User: A lone tryptophan lies among the strands that form this site on a SEC63 domain-containing protein from Colletotrichum. What does the site want from a nanobody?

Target: MASLVEHGVKTVRRLAEMDFFHIERVLSRNPPFGQKIVRSLAHFPRLVLAVDIPKRDEGPKSGIIVRAILGCSNREAPVWKKTTPWVTMAAETSDGRLVFFWKGKVKSLMPTKDLVFAIEAVKGEKVFVWASCEEIAGTYVTGEVTV

Starting nanobody: QVQLVESGGGLVQAGGSLRLSCAASGRITSDYTMGWYRQAPGKQRELVAAIFTGDQAYYGDFVKGRFTISRGNAKNTVYLQMNSLSVEDTAVYYCAALDNSKGPYNIIDEETYQYWGQGTQVTVSS

This is the structural model for those sequences.
Amino acid sequence: MASLVEHGVKTVRRLAEMDFFHIERVLSRNPPFGQKIVRSLAHFPRLVLAVDIPKRDEGPKSGIIVRAILGCSNREAPVWKKTTPWVTMAAETSDGRLVFFWKGKVKSLMPTKDLVFAIEAVKGEKVFVWASCEEIAGTYVTGEVTV
Amino acid sequence: QVQLVESGGGLVQAGGSLRLSCAASGRITSDYTMGWYRQAPGKQRELVAAIFTGDQAYYGDFVKGRFTISRGNAKNTVYLQMNSLSVEDTAVYYCAALDNSKGPYNIIDEETYQYWGQGTQVTVSS
């Protein structure tokens, strides 16, 4: 890990994007070390998240519809420790209220899944959305939208 | 118990319009979200539109402004106005109800809806 950081490789996501010959050169390792790393990282879950408000209604209504588009960019459904990873997603308003929670298998996010929910919020508040795979560090993604 | 009954389906020519109605009976509360789903042969059921307690509406991307969901004066009737219909809109259309009192729920997930109608066939001819 220290040698990878010295060569500008600071995240597991970045490492998963490198080809195996480059990894072997950076770490001064002989083949097939880089191939072993690339094979292991092919199943590292790569989440993507986009958040919007698909229709902004005018007036004094308190309900706001939020859409989170959550996806997994891996070519094949990730398998981690012999199981399909679980993903959790949550949303919080800028005043600290938890307003949505979802849990599902990562393969249900391939290529994407729309998560649409109604919340109570006022104009100018922010909604923060985050997701990660359970028990897998470095999978965390976030998004936000202003009401 | 809540029962949902759809009406207004039928045969219509492409470019035409059709208005679906859904009458709910039983213990409907003000916290219910009402929705329209559709299922074409060989396809998965998909959300067309949903209307919330504050009369805010959400539409599937394929609707592209052609359909409008609305609620009747009494809260127990929901309408789907369908304009500019094409052959691709041919499907069975279902009314569904979701009690949001214990929410929030993902309104796209059909398994969150507790009550469903029997469906009404819409057929669009070219």
């Amino acid at each position: 890990m220290a040698s990878l950081v010295e060569h500008g490789v600071k995240t597991v996501r970045r490492l998963a994007e490198m080809d195996f010959f480059h990894i072997e050169r950076v770490l001064s390792r002989n083949p097939p070390f880089g191939q072993k790393i690339v094979r292991s990282l092919a199943h590292f879950p790569r989440l993507v998240l986009a958040v919007d408000i698909p229709k902004r209604d005018e007036g004094p209504k308190s309900g706001i519809i939020v859409r989170a588009i959550l996806g997994c960019s891996n070519r094949e459904a990730p398998v981690w420790k012999k199981t399909t990873p679980w993903v959790t997603m949550a949303a919080e308003t800028s005043d600290g209220r938890l307003v949505f929670f979802w849990k599902g298998k990562v393969k249900s996010l391939m290529p994407t899944k729309d998560l649409v929910f109604a919340i109570e919020a006022v104009k100018g508040e922010k909604v923060f959305v985050w997701a990660s795979c359970e028990e897998i560090a470095g999978t965390y993604v976030t998004g936000e939208v202003t009401v | 118990q809540v029962q949902l009954v759809e009406s207004g389906g039928g045969l219509v020519q492409a470019g035409g319009s059709l208005r679906l109605s859904c009458a709910a009976s039983g213990r409907i509360t003000s916290d219910y979200t009402m929705g329209w789903y559709r299922q074409a042969p060989g396809k998965q059921r998909e959300l067309v539109a949903a209307i919330f307690t504050g009369d805010q509406a959400y539409y599937g991307d394929f609707v592209k402004g052609r359909f409008t969901i609305s609620r009747g004066n009494a809260k127990n009737t929901v309408y789907l106005q369908m304009n500019s219909l094409s052959v691709e809109d041919t499907a069975v259309y279902y009314c569904a109800a979701l009690d949001n009192s214990k929410g929030p729920y993902n309104i796209i997930d059909e398994e969150t809806y507790q009550y469903w109608g029997q469906g009404t066939q819409v057929t669009v001819s070219s």

Expert: The structures are computed, and every gain or loss in binding is a prediction that no measurement has confirmed. Numbering runs sequentially along each chain, without an antibody scheme. All mutations are in the binder.

User: What does Gln56 to Leu do?

Expert: In CDR2, Gln56 rests against target Lys61 and hydrogen-bonds to the Gly63 backbone. The mutant ranks far lower than the start. No reliable pose emerges, possibly because leucine cannot supply that side-chain bond.

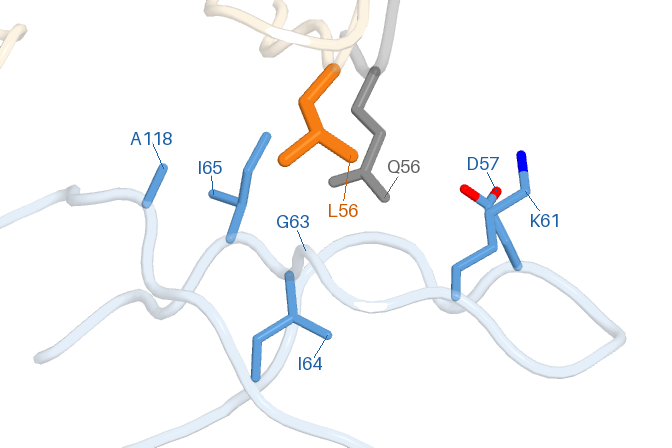
Gln56 to Leu near Lys61 and Gly63, with the old side chain gray, the new orange and target residues blue. The close-ups each come from a single predicted structure, whose polar contacts are dashed; the text follows the consensus of the predictions, so the two can differ.

User: And Asn106 to His?

Expert: This CDR3 asparagine touches target Phe100 and Leu115 and hydrogen-bonds to the backbone of Asp114 and Val116. Predicted affinity decreases. Histidine pairs backbones with target Ala118 in a shifted pose, and binder Asp61 loses its salt bridge to target Arg67. The ring may not fit where the small amide does.

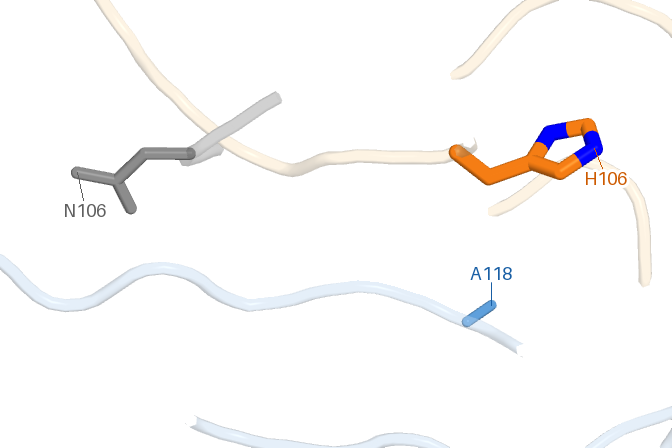
Asn106 to His near target Ala118, with the old binder laid onto the new pose.

User: Ala57 to Thr?

Expert: Ala57, in CDR2, only grazes target Lys55, Asp57 and Ile65. The mutant ranks about level, so alanine stays. Threonine just brushes Ile65, probably too lightly to matter.

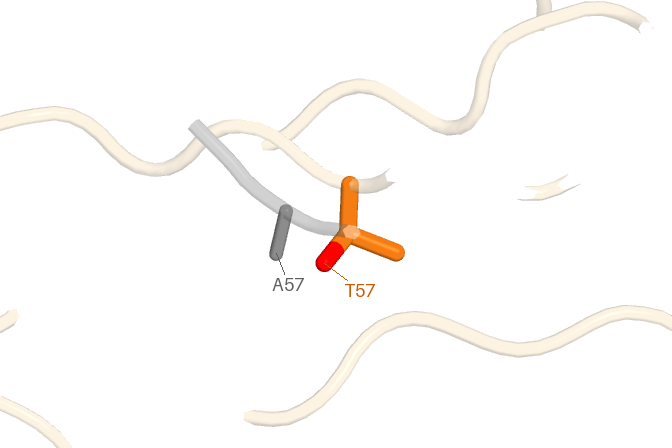
Ala57 to Thr, with no target residue close enough to draw.

User: What about Tyr58 to Phe?

Expert: Tyr58, also in CDR2, lies against target Pro54, Ile65 and Val116. Removing its hydroxyl is predicted to weaken binding greatly. The pose becomes uncertain, which those nonpolar contacts alone do not explain.

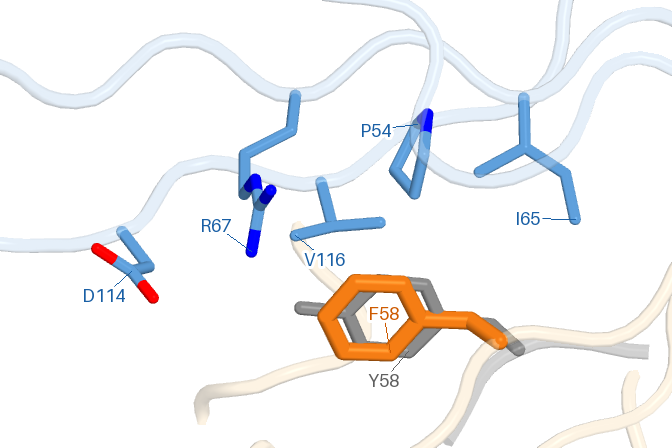
Tyr58 to Phe beside target Pro54, Ile65 and Val116.

User: And Tyr58 to Asp?

Expert: This replaces the same ring with a short, charged group. Predicted affinity decreases sharply, with no dependable pose. A carboxylate probably suits that hydrophobic patch poorly.

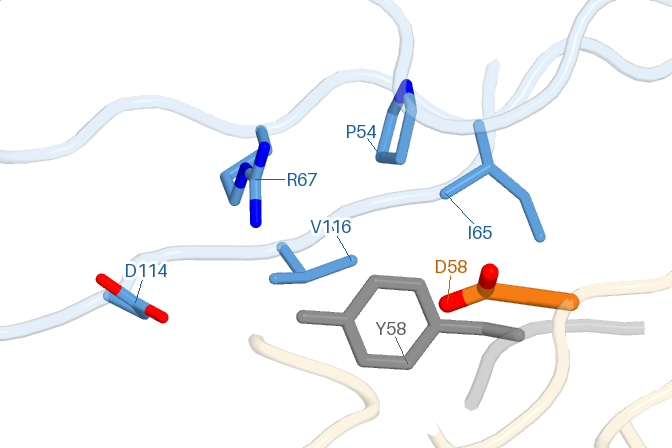
Tyr58 to Asp beside target Pro54, Ile65 and Val116.

User: Gln56 to Leu together with Ala57 to Thr?

Expert: Glutamine engages target Lys61 and Gly63, while alanine hardly reaches the surface. The pair ranks lower than the start. Leucine meets target Gly63, Ile64 and Ile65, and threonine hydrogen-bonds to target Lys55, apparently without making up for glutamine's lost bond.

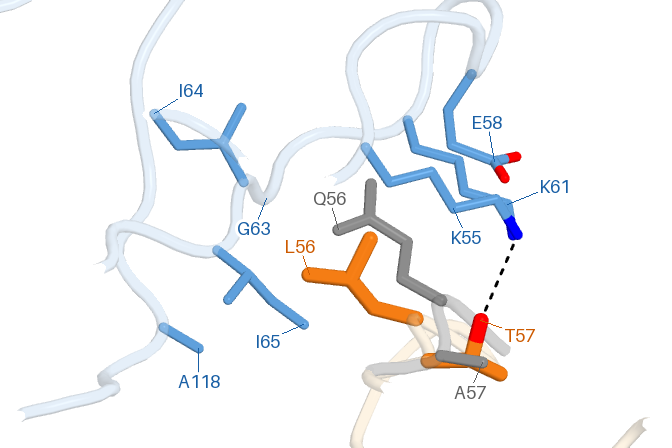
Gln56 to Leu and Ala57 to Thr near target Lys55, Gly63 and Ile65.

User: How does Ile107 to Tyr fare?

Expert: Ile107, in CDR3, leans on target Val116 and pairs backbones with it. The mutation is predicted to strengthen binding, making this the best design so far. Tyrosine meets target Phe100 and Phe117, and binder Tyr58 gains a hydrogen bond to target Arg67. Aromatic packing may help outweigh binder Asn106's lost contacts with target Asp114 and Leu115.

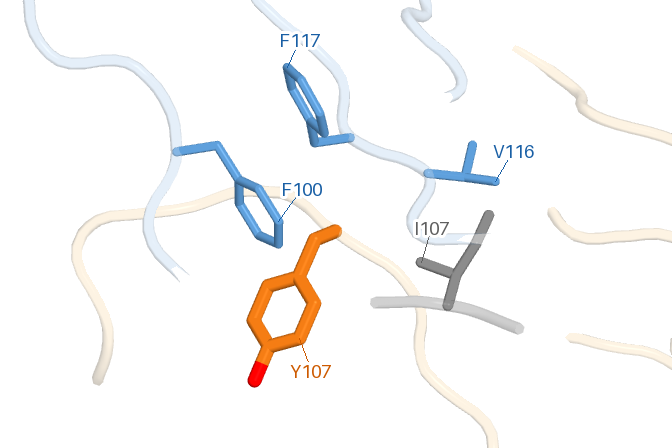
Ile107 to Tyr near target Phe100, Val116 and Phe117, with the old binder superposed.

User: Keeping Tyr107, what about Gln56 to Leu with Ile108 to Thr?

Expert: Here Gln56 bonds to target Ser62's backbone and touches Ile65, while Ile108 in CDR3 contacts target Val116 and pairs backbones with it. The mutant ranks far lower. The pose moves, with leucine against target Gly63 and Ile65 and threonine bonded to the Asp114 backbone. Losing glutamine's bond is a plausible cause, though the mutations are not separated.

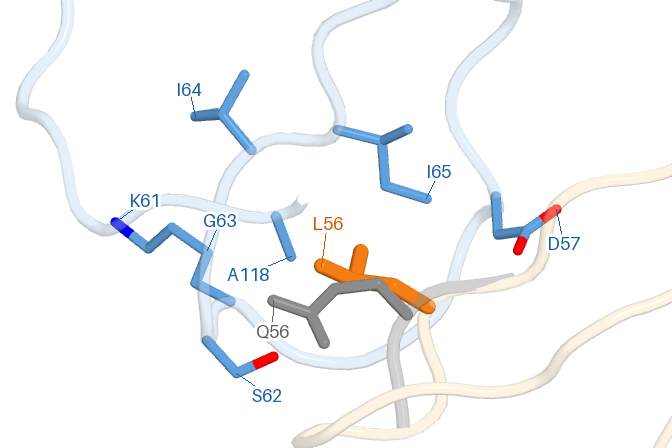
Gln56 to Leu near target Ser62, Gly63 and Ile65.

User: Asp55 to Ile?

Expert: Asp55, in CDR2, only skims target Lys61. Predicted affinity decreases steeply. Isoleucine skims the same lysine, and binder Asn106 loses contact with target Ala118, but such small changes leave the size of the drop unexplained.

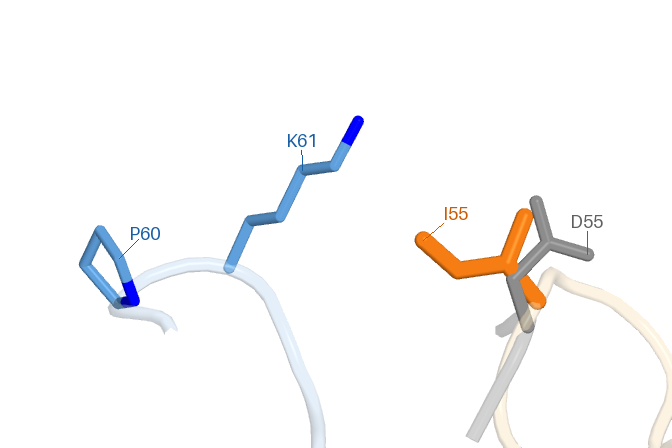
Asp55 to Ile near target Pro60 and Lys61.

User: Ala57 to Thr with Tyr107 to Val?

Expert: Alanine grazes target Asp57 and Ile65, and tyrosine sits against target Phe100 and Phe117. Predicted affinity is about unchanged, so neither mutation is kept. Threonine bonds to target Lys55, and valine restores backbone pairing with target Val116 as the pose shifts. These gains may offset the lost aromatic packing.

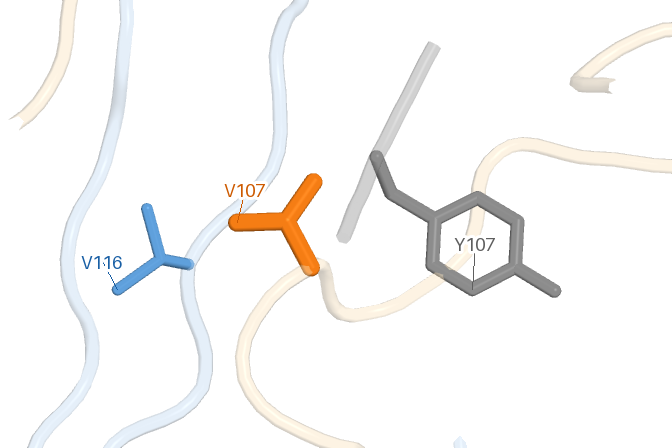
Tyr107 to Val beside target Val116, with the old binder superposed.

User: Ala57 to Arg with Asn106 to Phe?

Expert: Alanine is again marginal, while Asn106 in this design touches target Ala118 and pairs backbones with it. The combination is predicted to weaken binding. Arginine scarcely reaches the target, phenylalanine finds no lasting contact, and the shifted pose breaks binder Ile108's backbone bond to target Val116. Added bulk may displace the loop.

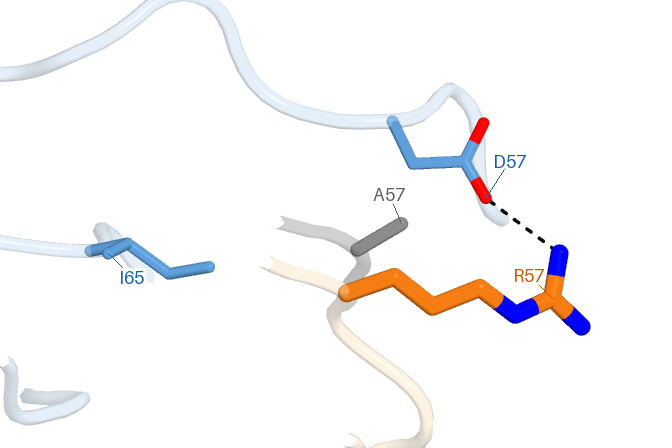
Ala57 to Arg near target Asp57 and Ile65.

User: Tyr107 to Val with Ile108 to Thr?

Expert: Tyrosine contacts target Phe100 and Phe117, and Ile108 holds the backbone bond to target Val116. Predicted affinity increases greatly, and this becomes the best design so far. The pose shifts so that Val107 takes over that bond, Thr108 bonds to target Asp114's backbone, and both rest on Val116. Small, beta-branched residues probably suit lying along this strand, although neither mutation is isolated.

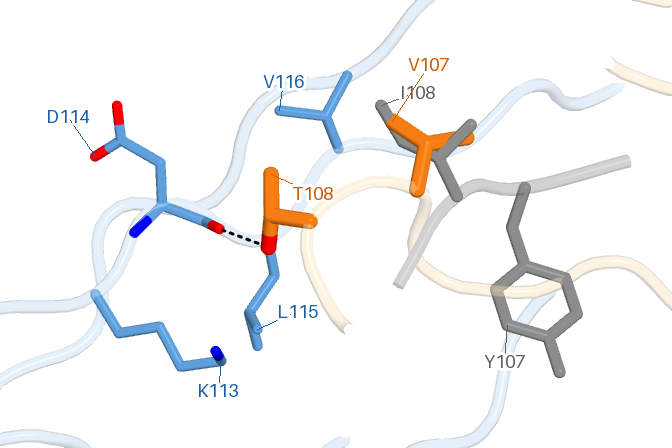
Tyr107 to Val and Ile108 to Thr along target Lys113 through Val116, with the old binder superposed.

User: Keeping Val107 and Thr108, what about Gln56 to Leu with Ala57 to Thr?

Expert: Gln56 now bonds to target Gly63's backbone and touches Ile65, and Ala57 has no persistent contact. The mutant ranks far lower. Leucine covers target Gly63, Ile64 and Ile65 and threonine bonds to Lys55, which again seems a poor exchange for glutamine's bond.

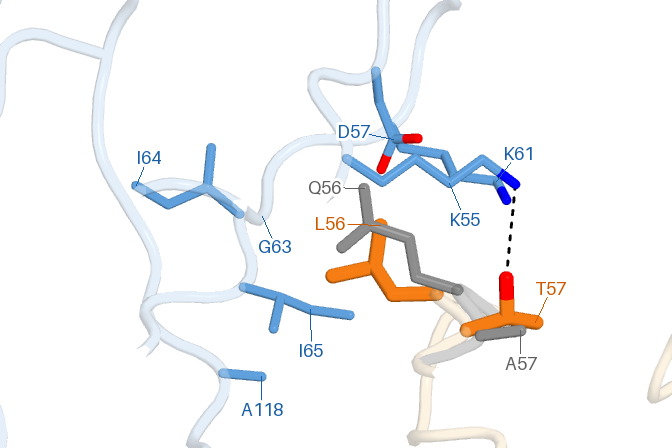
Gln56 to Leu and Ala57 to Thr near target Lys55, Gly63 and Ile64.

User: Asn106 to Val?

Expert: Asn106 now touches target Leu115 and bonds to the Val116 backbone. The mutation is predicted to weaken binding substantially. Valine nestles against target Phe100, Trp102 and Leu115, but asparagine's bond is gone, and binder Asp109 loses its hydrogen bond to Trp102. Polar bonding seems to matter more here than extra packing.

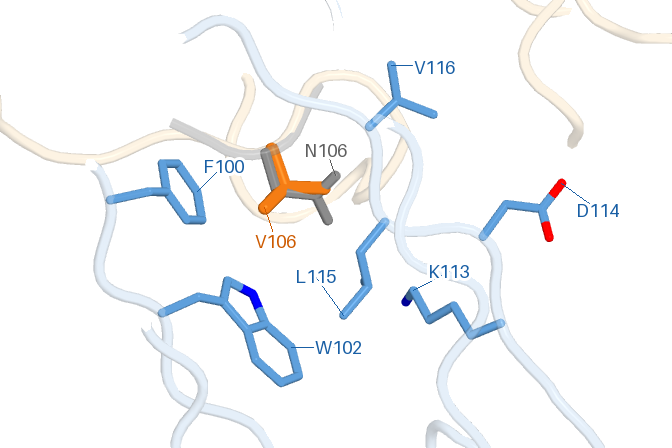
Asn106 to Val among target Phe100, Trp102, Leu115 and Val116.

User: Ala57 to Thr alone, on this design?

Expert: Alanine has no regular partner on the target. The mutant ranks about the same and is not kept. Threonine merely brushes target Ile65, consistent with a peripheral position.

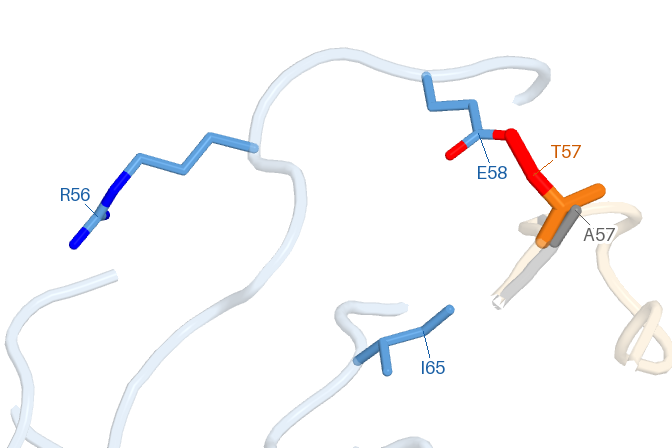
Ala57 to Thr near target Arg56, Glu58 and Ile65.

User: Tyr58 to Asp with Asp109 to Trp?

Expert: Tyr58 lies on target Pro54 and Val116. Asp109, in CDR3, hydrogen-bonds to target Trp102 and forms a salt bridge with Lys113. Predicted affinity decreases drastically, and no trustworthy pose remains. Lost packing and lost charge pairing may both contribute, but Tyr58 to Asp alone is enough to unsettle the starting design.

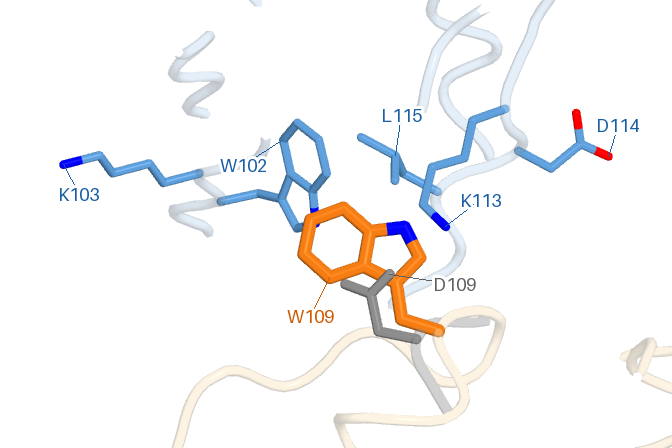
Asp109 to Trp near target Trp102 and Lys113, with the mutant laid onto the earlier pose.

User: Thr33 to Val with Gln56 to Leu?

Expert: Thr33, in CDR1, makes no stable target contact, while Gln56 engages target Gly63 and Ile65. The mutant ranks lower. Valine also stays unengaged, and leucine lies against target Gly63, Ile64 and Ile65 without glutamine's hydrogen bond, the likelier source of the loss.

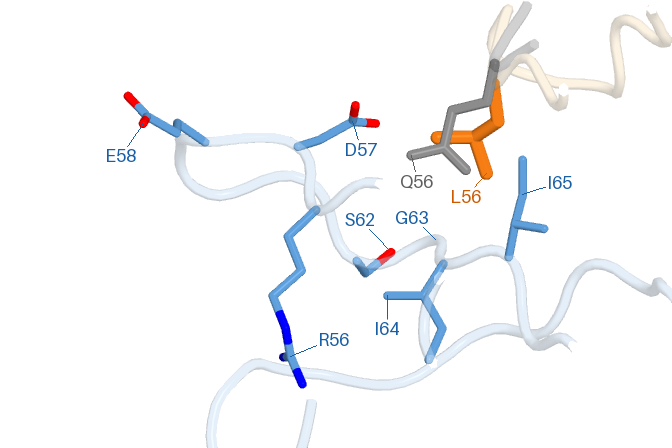
Gln56 to Leu near target Gly63, Ile64 and Ile65.

User: Which design ranks highest overall?

Expert: The one carrying Ile107 to Val and Ile108 to Thr, whose predicted affinity is far above the start's and whose interface is modelled with confidence.

Final nanobody: QVQLVESGGGLVQAGGSLRLSCAASGRITSDYTMGWYRQAPGKQRELVAAIFTGDQAYYGDFVKGRFTISRGNAKNTVYLQMNSLSVEDTAVYYCAALDNSKGPYNVTDEETYQYWGQGTQVTVSS

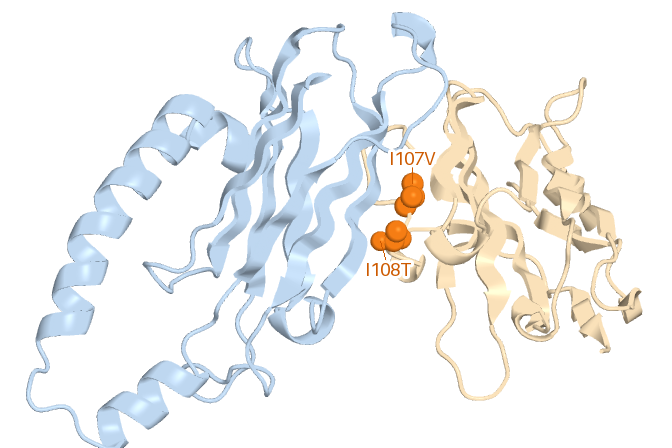
The final complex, target pale blue and binder pale orange, with binder Val107 and Thr108 as orange spheres.

User: So what does this target want?

Expert: The predictions favor a CDR3 that hydrogen-bonds along the target backbone from Asp114 to Val116. That means a small amide at binder position 106, and compact Val107 together with hydroxyl-bearing Thr108. Tyrosine at 107 offers a lesser gain in another pose. Binder Asp109 supplies an acid for target Lys113 and Trp102, though its own contribution is not isolated.

In CDR2, they favor Gln56 reaching the target backbone, Tyr58 with both ring and hydroxyl, and Asp55 over isoleucine, while position 57 tolerates threonine. Binder Phe52 and Pro104 add nonpolar packing and framework Asp61 pairs with target Arg67, but no mutant tests them.

They disfavor histidine or hydrophobic residues at 106, leucine at 56, and phenylalanine or aspartate at 58. Hydrophobic as much of this site is, trading a hydrogen bond to its backbone for more nonpolar contact at 56 or 106 is predicted to weaken binding.